# Fitting a helical minibinder to an SbtR-like regulator domain

A glycine, with no side chain to cover it, lay on a helix in the middle of the binding site, surrounded by small and hydrophobic residues. The target was the SbtR-like C-terminal domain-containing transcriptional regulator from Virgisporangium aliadipatigenens, and the binder was a 78-residue miniprotein. Every structure and every effect on binding described here was a computational prediction, with none measured.

Target sequence: MEADMTGQLEQLTSDVVALTKERDAGKALGDFFVKLVLHHPEEATFAASGEDSSLRQALAVLLQRAQRGGTMRKDIGVDDLLLLAVGAVAAVGHAGEDESARRRTVTVFRDGLKGRRLSRGR

Starting binder sequence: DDDDDDDDDDNAFRFALSLLGKAVASTYLKVISSISSGSSSSTISKSIIHLPLLIKSYSIFQRIYRRWRRDADDDDDQ

Here is the predicted structure of the unmutated complex.
Amino acid sequence: MEADMTGQLEQLTSDVVALTKERDAGKALGDFFVKLVLHHPEEATFAASGEDSSLRQALAVLLQRAQRGGTMRKDIGVDDLLLLAVGAVAAVGHAGEDESARRRTVTVFRDGLKGRRLSRGR
Amino acid sequence: DDDDDDDDDDNAFRFALSLLGKAVASTYLKVISSISSGSSSSTISKSIIHLPLLIKSYSIFQRIYRRWRRDADDDDDQ
């Protein structure tokens, strides 16, 4: 229902705003990306569809902080991040029923967002 | 000779890219089928909304993968 979607979007936005206070913004954003893909696929699609939203704006702030701190690749914007979330949702849907395979799939997308050296160095 | 971890990571990226490609193809076929039949169900409407997002996502992920491979090659050579 749209009422459930609005409440979920507000809660997710609050979660992201709180994450902007984390020391490692890249890890915070990566962990949120996994949660968004695995547990909030409809909200990911809504945010990615191009309309401005509080969630989109909060994610842009967290992404910029991670990029300034050197914990996230600098050549992507929030639009790219959200499009990758939608792609990850779809890829997980084709990974079969194995939860381990689903999580590995999301992790590949998350690692792609961070970049090779940043994901290996951690 | 000691690059087994890099091969596993490359395989994981290729597999994730293939899953996304399957999602694009599946969604495209649903849209094409709906145009042929003239159906207007809510499932078809979702496919029409998702298809351009998935095509863009595929393009971005391909670029990320290509950059990821180049970074691996440059690092290993140095």

That glycine was the target's Gly87. The binder laid two helices across the site: the first met the target's Ala91, His94, Val108 and Phe109, and the second ran from Thr45 past Leu83 and Leu84 to Arg116. The starting binder served as the first lead, and each design was built from the current lead and compared with it.

## Design 1

Changing Leu53 to Ile and Ile64 to Met gave a design that ranked lower than the starting binder. On the second helix, Ile53 traded the target's Leu83 for Val86, while Met64 kept the target's Leu84 and Gly112 and reached Leu113. The binder's Asp6 also lost its salt bridge to the target's Arg120. Isoleucine, which branches close to the backbone, may have suited position 53 poorly, but the two replacements could not be judged separately.

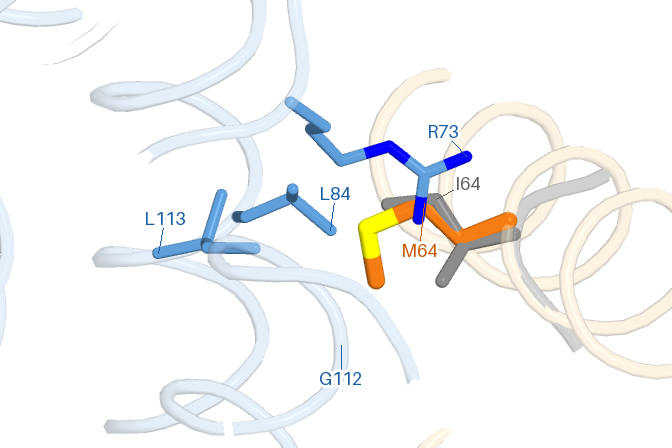
Ile64 to Met beside the target's Leu84, Gly112 and Leu113, with the old side chain gray, the new one orange and target residues blue. The close-ups each come from a single predicted structure, whose polar contacts are dashed; the text goes by what most predictions agree on, which may be fewer bonds.

## Design 2

With Leu20 to Trp, Lys22 to Ser and Ala72 to Glu, the binder underperformed badly in silico. No reliable binding arrangement emerged. In the lead, Leu20 rested on the target's Gly87 and Phe109, Lys22 on His94, and Ala72 on Arg116. Tryptophan may have been too bulky for the space over the glycine, though the other replacements could have contributed.

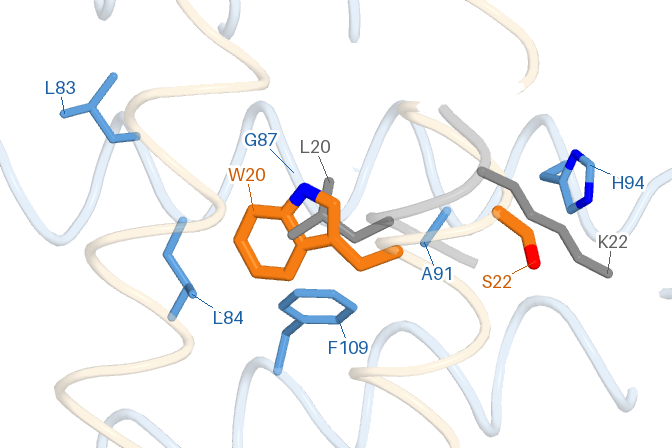
Leu20 to Trp and Lys22 to Ser near the target's Gly87, His94 and Phe109.

## Design 3

Leu19 to Ile together with Ser57 to Thr ranked far lower, and the binder could not be placed with confidence. Leu19 had covered the target's Ala91, His94 and Ala95, and Ser57 had hydrogen-bonded to the backbone of the target's Leu83. Both replacements look conservative, but each adds a branch next to the backbone, which a closely fitted helix may have had no room for.

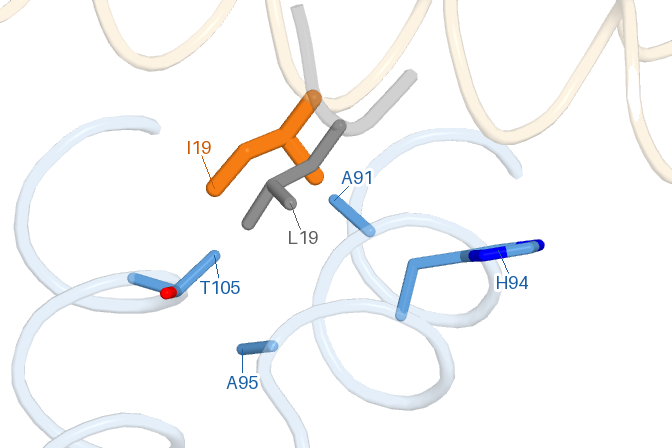
Leu19 to Ile among the target's Ala91, His94, Ala95 and Thr105.

## Design 4

Phe13 to Leu, Ala16 to Asn and Phe61 to Leu sent the design far lower in the ranking. Its position on the target became uncertain. The original residues had covered a hydrophobic patch, with Phe13 on the target's Val108 and Gly112, Ala16 on Val108, and Phe61 on Leu84 and Phe109. Shrinking both rings while introducing a polar amide probably spoiled that packing.

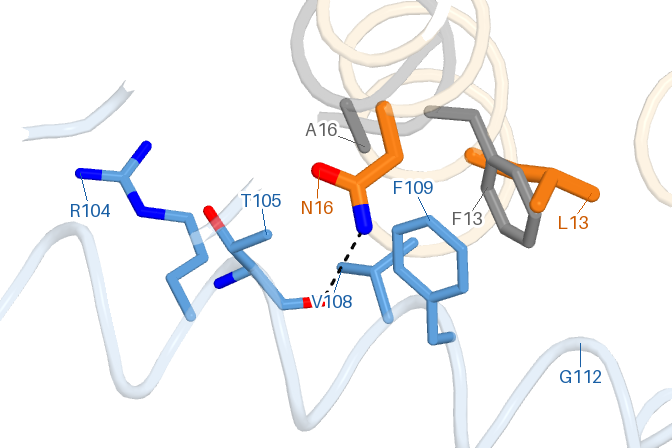
Ala16 to Asn and Phe13 to Leu facing the target's Val108, Phe109 and Gly112.

## Design 5

The combination of Asp5 to Ala, Phe13 to Tyr and Leu53 to Met outperformed the starting binder in silico and became the current lead. Met53 retained the target's Leu83 and extended to Ala48 and Ser49, plausibly because its flexible, unbranched chain could reach further. Tyr13 preserved the contacts with the target's Val108 and Gly112, and Ala5 only grazed Arg122. The gain came despite lost salt bridges from the binder's Asp6 to Arg120 and Asp75 to Arg117, and no single replacement could be credited.

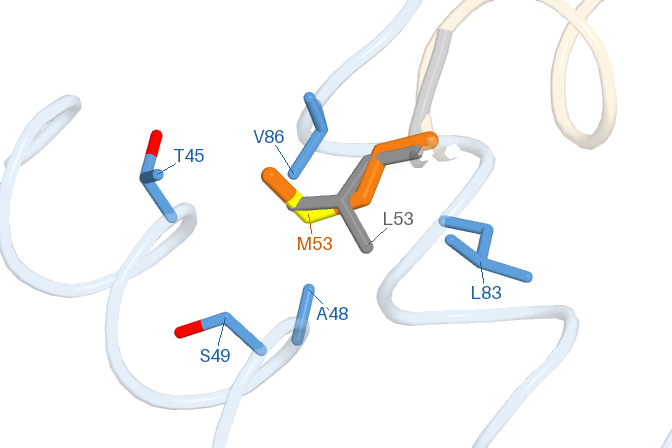
Leu53 to Met with the target's Ala48, Ser49 and Leu83.

## Design 6

A design carrying Leu20 to Asn, Met53 to Tyr and Asp74 to Gly ranked far below the current lead. The prediction offered no trustworthy complex. Asparagine would bring a polar group to the target's Gly87 and Phe109, and a rigid tyrosine might not fit where methionine lay along Ala48, Ser49 and Leu83. The binder's Asp74 had made no lasting contact.

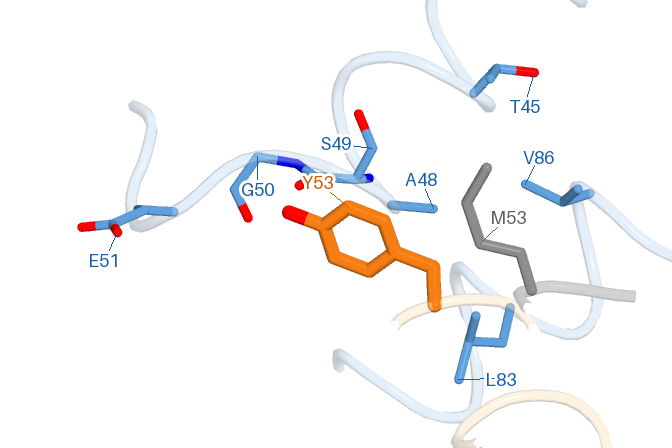
Met53 to Tyr, overlaid on the earlier design's pose, near the target's Ala48, Ser49 and Leu83.

## Design 7

Ser57 to Asp, paired with Asp73 to Gly, underperformed by a wide margin in silico. No convincing bound structure was found. Since the binder's Asp73 had no steady partner, position 57 was the likelier cause. Serine's hydroxyl can donate a hydrogen bond to a backbone carbonyl such as that of the target's Leu83, whereas charged aspartate cannot and is costly to bury.

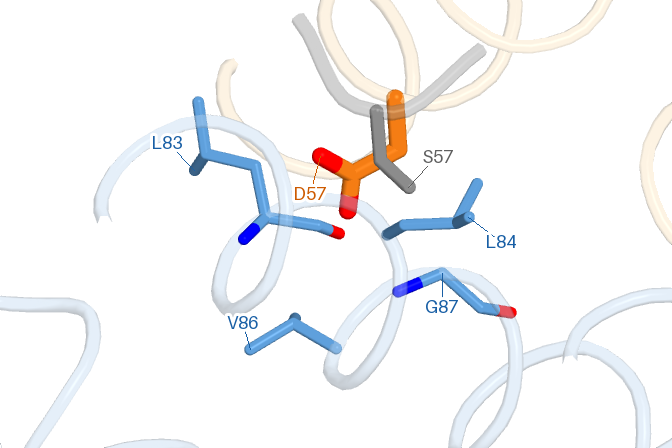
Ser57 to Asp beside the target's Leu83, Leu84, Val86 and Gly87.

## Design 8

After Asp71 to Gly and Asp75 to Glu, the design ranked about level with the current lead, which was kept. Gly71 gave up packing and a salt bridge with the target's Arg116. Glu75 formed a salt bridge with Arg117, where aspartate had only brushed Arg120. One charge pair may have offset the other, or these peripheral pairs may have mattered little.

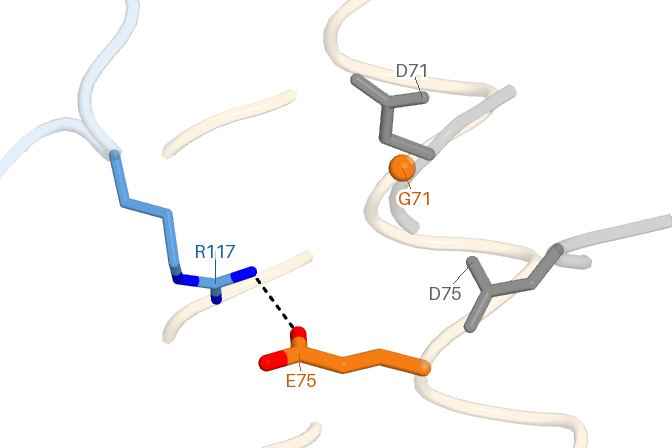
Asp75 to Glu and Asp71 to Gly with the target's Arg117, the old binder overlaid on the new pose.

## Design 9

Trimming Leu20 to Ala and Lys56 to Gly produced a much lower ranking and no dependable placement. Alanine was probably too short to cover the target's Gly87 and Phe109. Glycine removed the side chain that had leaned on the target's Leu83, and it also tends to destabilize helices.

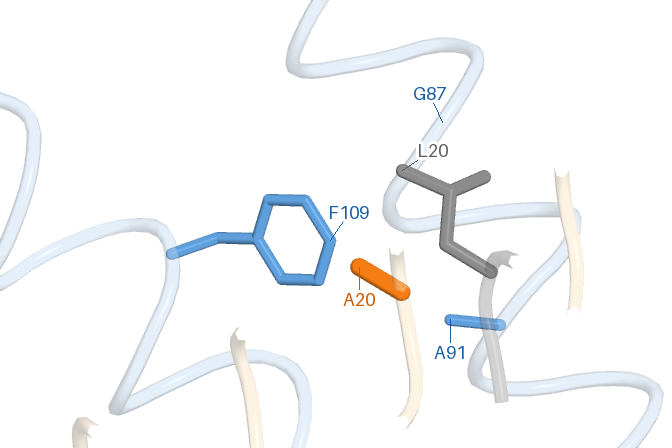
Leu20 to Ala, overlaid on the earlier design's pose, facing the target's Gly87, Ala91 and Phe109.

## Design 10

Phe15 to Arg with Leu20 to Ile performed much like the current lead in silico and was not carried forward. Position 15 stayed marginal, skimming the target's Thr105 and now Ala95. Ile20 kept the target's Phe109 but lost Gly87, suggesting that a hydrophobic side chain of leucine's size could serve here. Elsewhere, the binder's Asp6 regained its bridge to Arg120, and Leu19 lost a contact with Thr105.

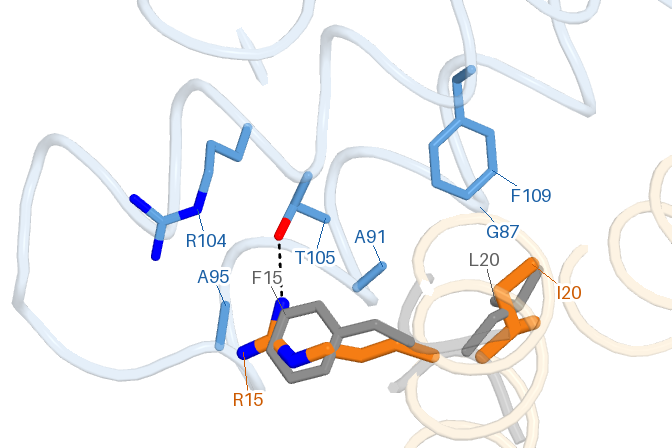
Leu20 to Ile and Phe15 to Arg near the target's Gly87, Ala95, Thr105 and Phe109.

## Design 11

Leu20 to Tyr, Lys22 to Tyr and Ala72 to Asp ranked far lower, leaving the mode of binding unresolved. As in design 2, a large ring at position 20 may have crowded the target's Gly87 and Phe109. However, both designs also replaced the lysine lying against the target's His94, so the cause remained ambiguous. Ala72 had no steady contact in this lead.

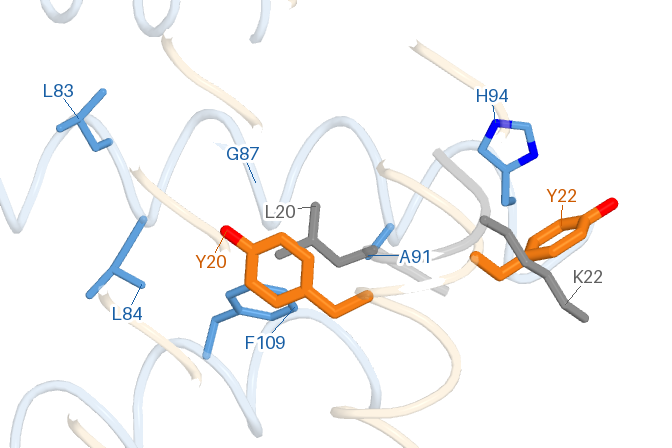
Leu20 to Tyr and Lys22 to Tyr near the target's Gly87, His94 and Phe109.

## Design 12

His50 to Leu and Arg67 to Gln together ranked higher, and this design became the current lead. Arg67 had made only glancing contact with the target's Arg73 and Asp75, whereas Gln67 hydrogen-bonded to Arg73. A neutral amide can accept a bond from arginine without like-charge repulsion, which may explain the gain. Position 50 exchanged a faint contact with the target's Thr45 for one with Val86, and its share was unknown.

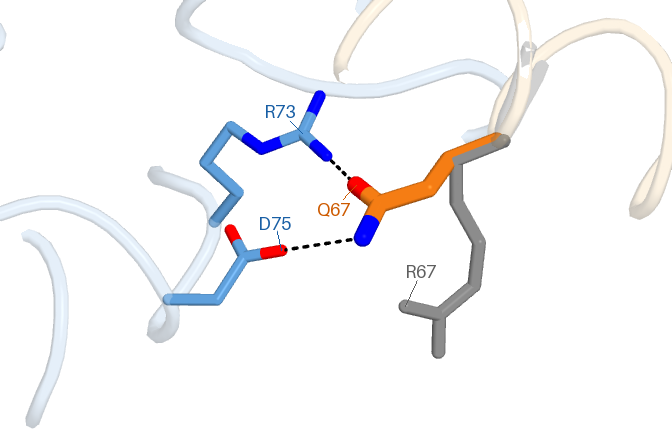
Arg67 to Gln beside the target's Arg73 and Asp75.

## Design 13

The binder with Ile60 to Phe and Asp71 to Gly underperformed the current lead in silico. Phe60 kept the target's Asp80 and Leu84 but exchanged Leu83 for Ile76. Gly71 left the target's Arg116, the binder's Asp75 lost its bridge to that arginine, and Ala16 took over from Ala12 on the target's Val108. Gly71 had been tolerated in design 8, albeit alongside Glu75, which pointed tentatively to a poorer fit of the ring.

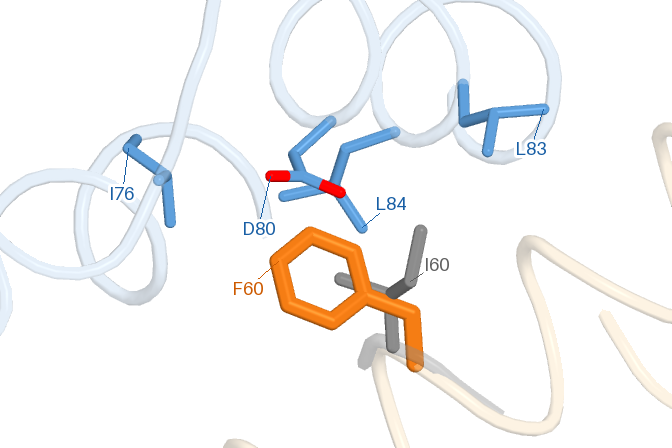
Ile60 to Phe among the target's Ile76, Asp80, Leu83 and Leu84.

## Design 14

Ser26 to Asn, Ser57 to Leu and Ile60 to Met ranked much lower, with no credible docked structure. Leucine at 57 added bulk and removed the hydroxyl that bonded to the target's Leu83 backbone. Methionine may also have fitted Asp80, Leu83 and Leu84 less well than isoleucine. Ser26 had been only a fringe neighbor of the target's His94.

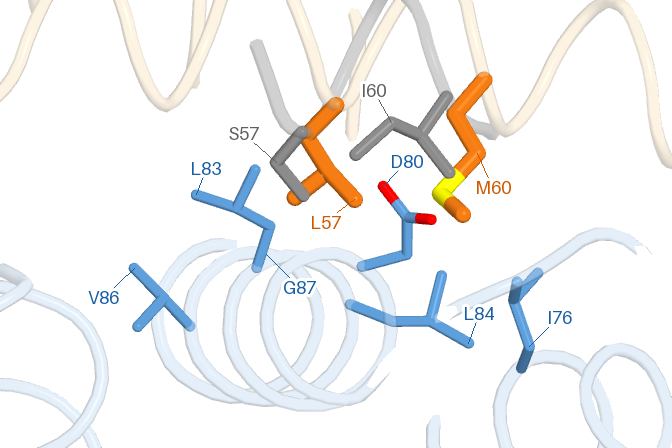
Ile60 to Met and Ser57 to Leu along the target's Asp80, Leu83, Leu84 and Gly87.

## Design 15

Replacing Ser26 with Pro and Phe61 with Tyr left the design ranked far lower. Tyr61 still lay on the target's Leu84 and Phe109, and its packing on Val108 gave way to a hydrogen bond with that residue's backbone. The second helix gained contacts, including a salt bridge from Arg63 to the target's Asp80. The first helix lost ground, however: Pro26 had no steady contact, Tyr13 left Val108, and Leu19 left His94 and Ala95. Proline may have distorted that helix, or the new hydroxyl may have displaced it.

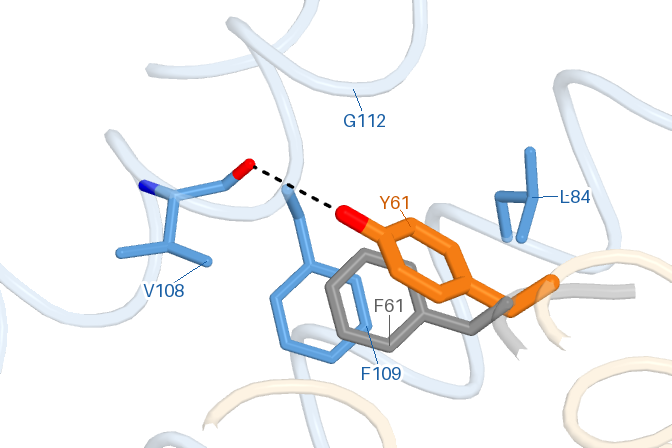
Phe61 to Tyr with the target's Leu84, Val108 and Phe109.

## Design 16

Leu19 to Pro plus Ile60 to Val underperformed heavily in silico. Pro19 lost leucine's contacts with the target's Ala91, His94, Ala95 and Thr105, and the shorter Val60 lost Leu83. The binder shifted, bringing its Leu20 onto the target's Val108, Thr27 onto Ala91 and Tyr28 onto Gly87, while Ala12 and Tyr13 left Val108 and Asp6 left Arg116. Proline lacks a backbone hydrogen-bond donor, so a disturbed first helix was a plausible cause.

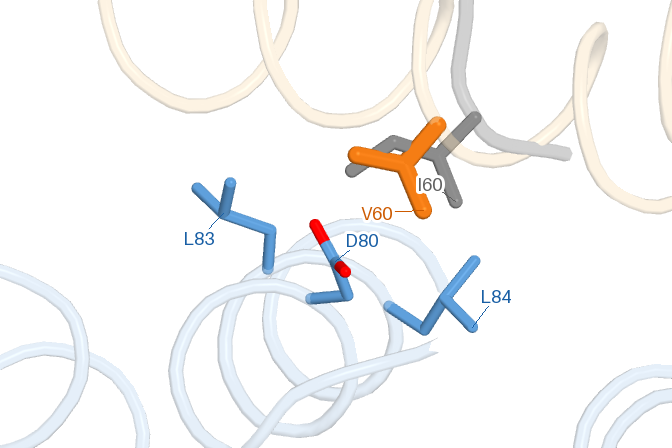
Ile60 to Val beside the target's Asp80, Leu83 and Leu84.

## Design 17

Phe61 to Lys with Gln67 to His ranked far below the current lead, and no bound arrangement was predicted with confidence. Lysine would put a charge against the target's hydrophobic Leu84, Val108 and Phe109. Histidine might also have failed to reproduce glutamine's hydrogen bond to the target's Arg73.

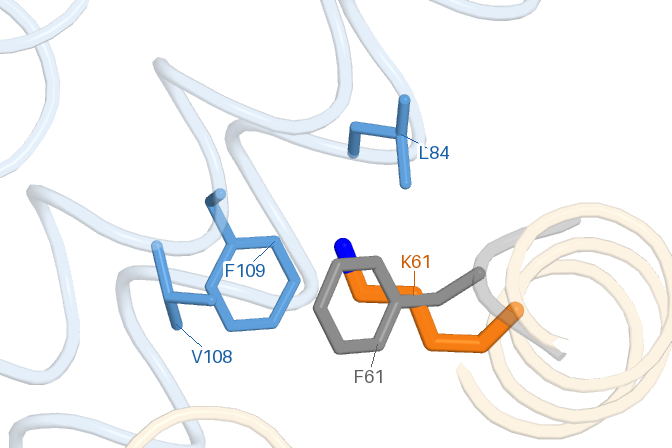
Phe61 to Lys, overlaid on the earlier design's pose, facing the target's Leu84, Val108 and Phe109.

## The final binder and what the target wants

Design 12 was the best overall, ranking far higher than the starting binder, with a confidently predicted interface. It carried Asp5 to Ala, Phe13 to Tyr, His50 to Leu, Leu53 to Met and Arg67 to Gln.

Final binder sequence: DDDDADDDDDNAYRFALSLLGKAVASTYLKVISSISSGSSSSTISKSIILLPMLIKSYSIFQRIYRQWRRDADDDDDQ

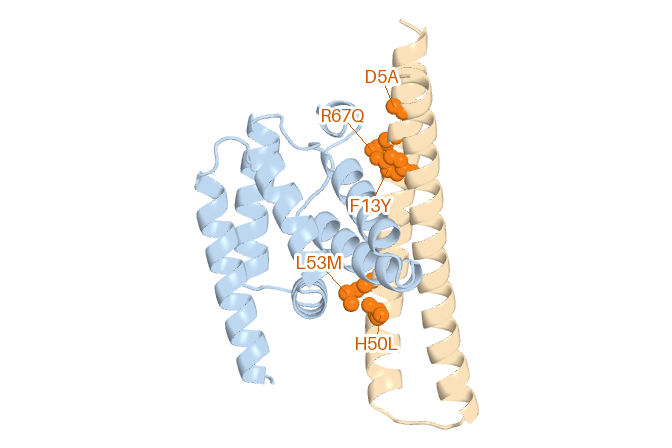
The final complex, with the target pale blue, the binder pale orange and side chains that differ from the start shown as orange spheres.

The predictions favored a closely fitted hydrophobic core, although grouped replacements made each preference an inference. On the first helix, this meant an aromatic residue at 13 over the target's Val108 and Gly112, leucine at 19 over Ala91 and His94, and leucine or isoleucine at 20 against Phe109. On the second, it meant methionine at 53 reaching the target's Ala48 and Ser49, isoleucine at 60 on Leu83 and Leu84, and phenylalanine at 61 on Leu84 and Phe109.

Among polar residues, the predictions favored a small serine at 57, bonded to the target's Leu83 backbone, and a neutral glutamine at 67 beside Arg73. Salt bridges at the binder's ends seemed more negotiable. The changes to avoid were large rings or much smaller side chains at 20, anything bigger than serine at 57, charged or polar additions to the hydrophobic core, and proline within the first helix.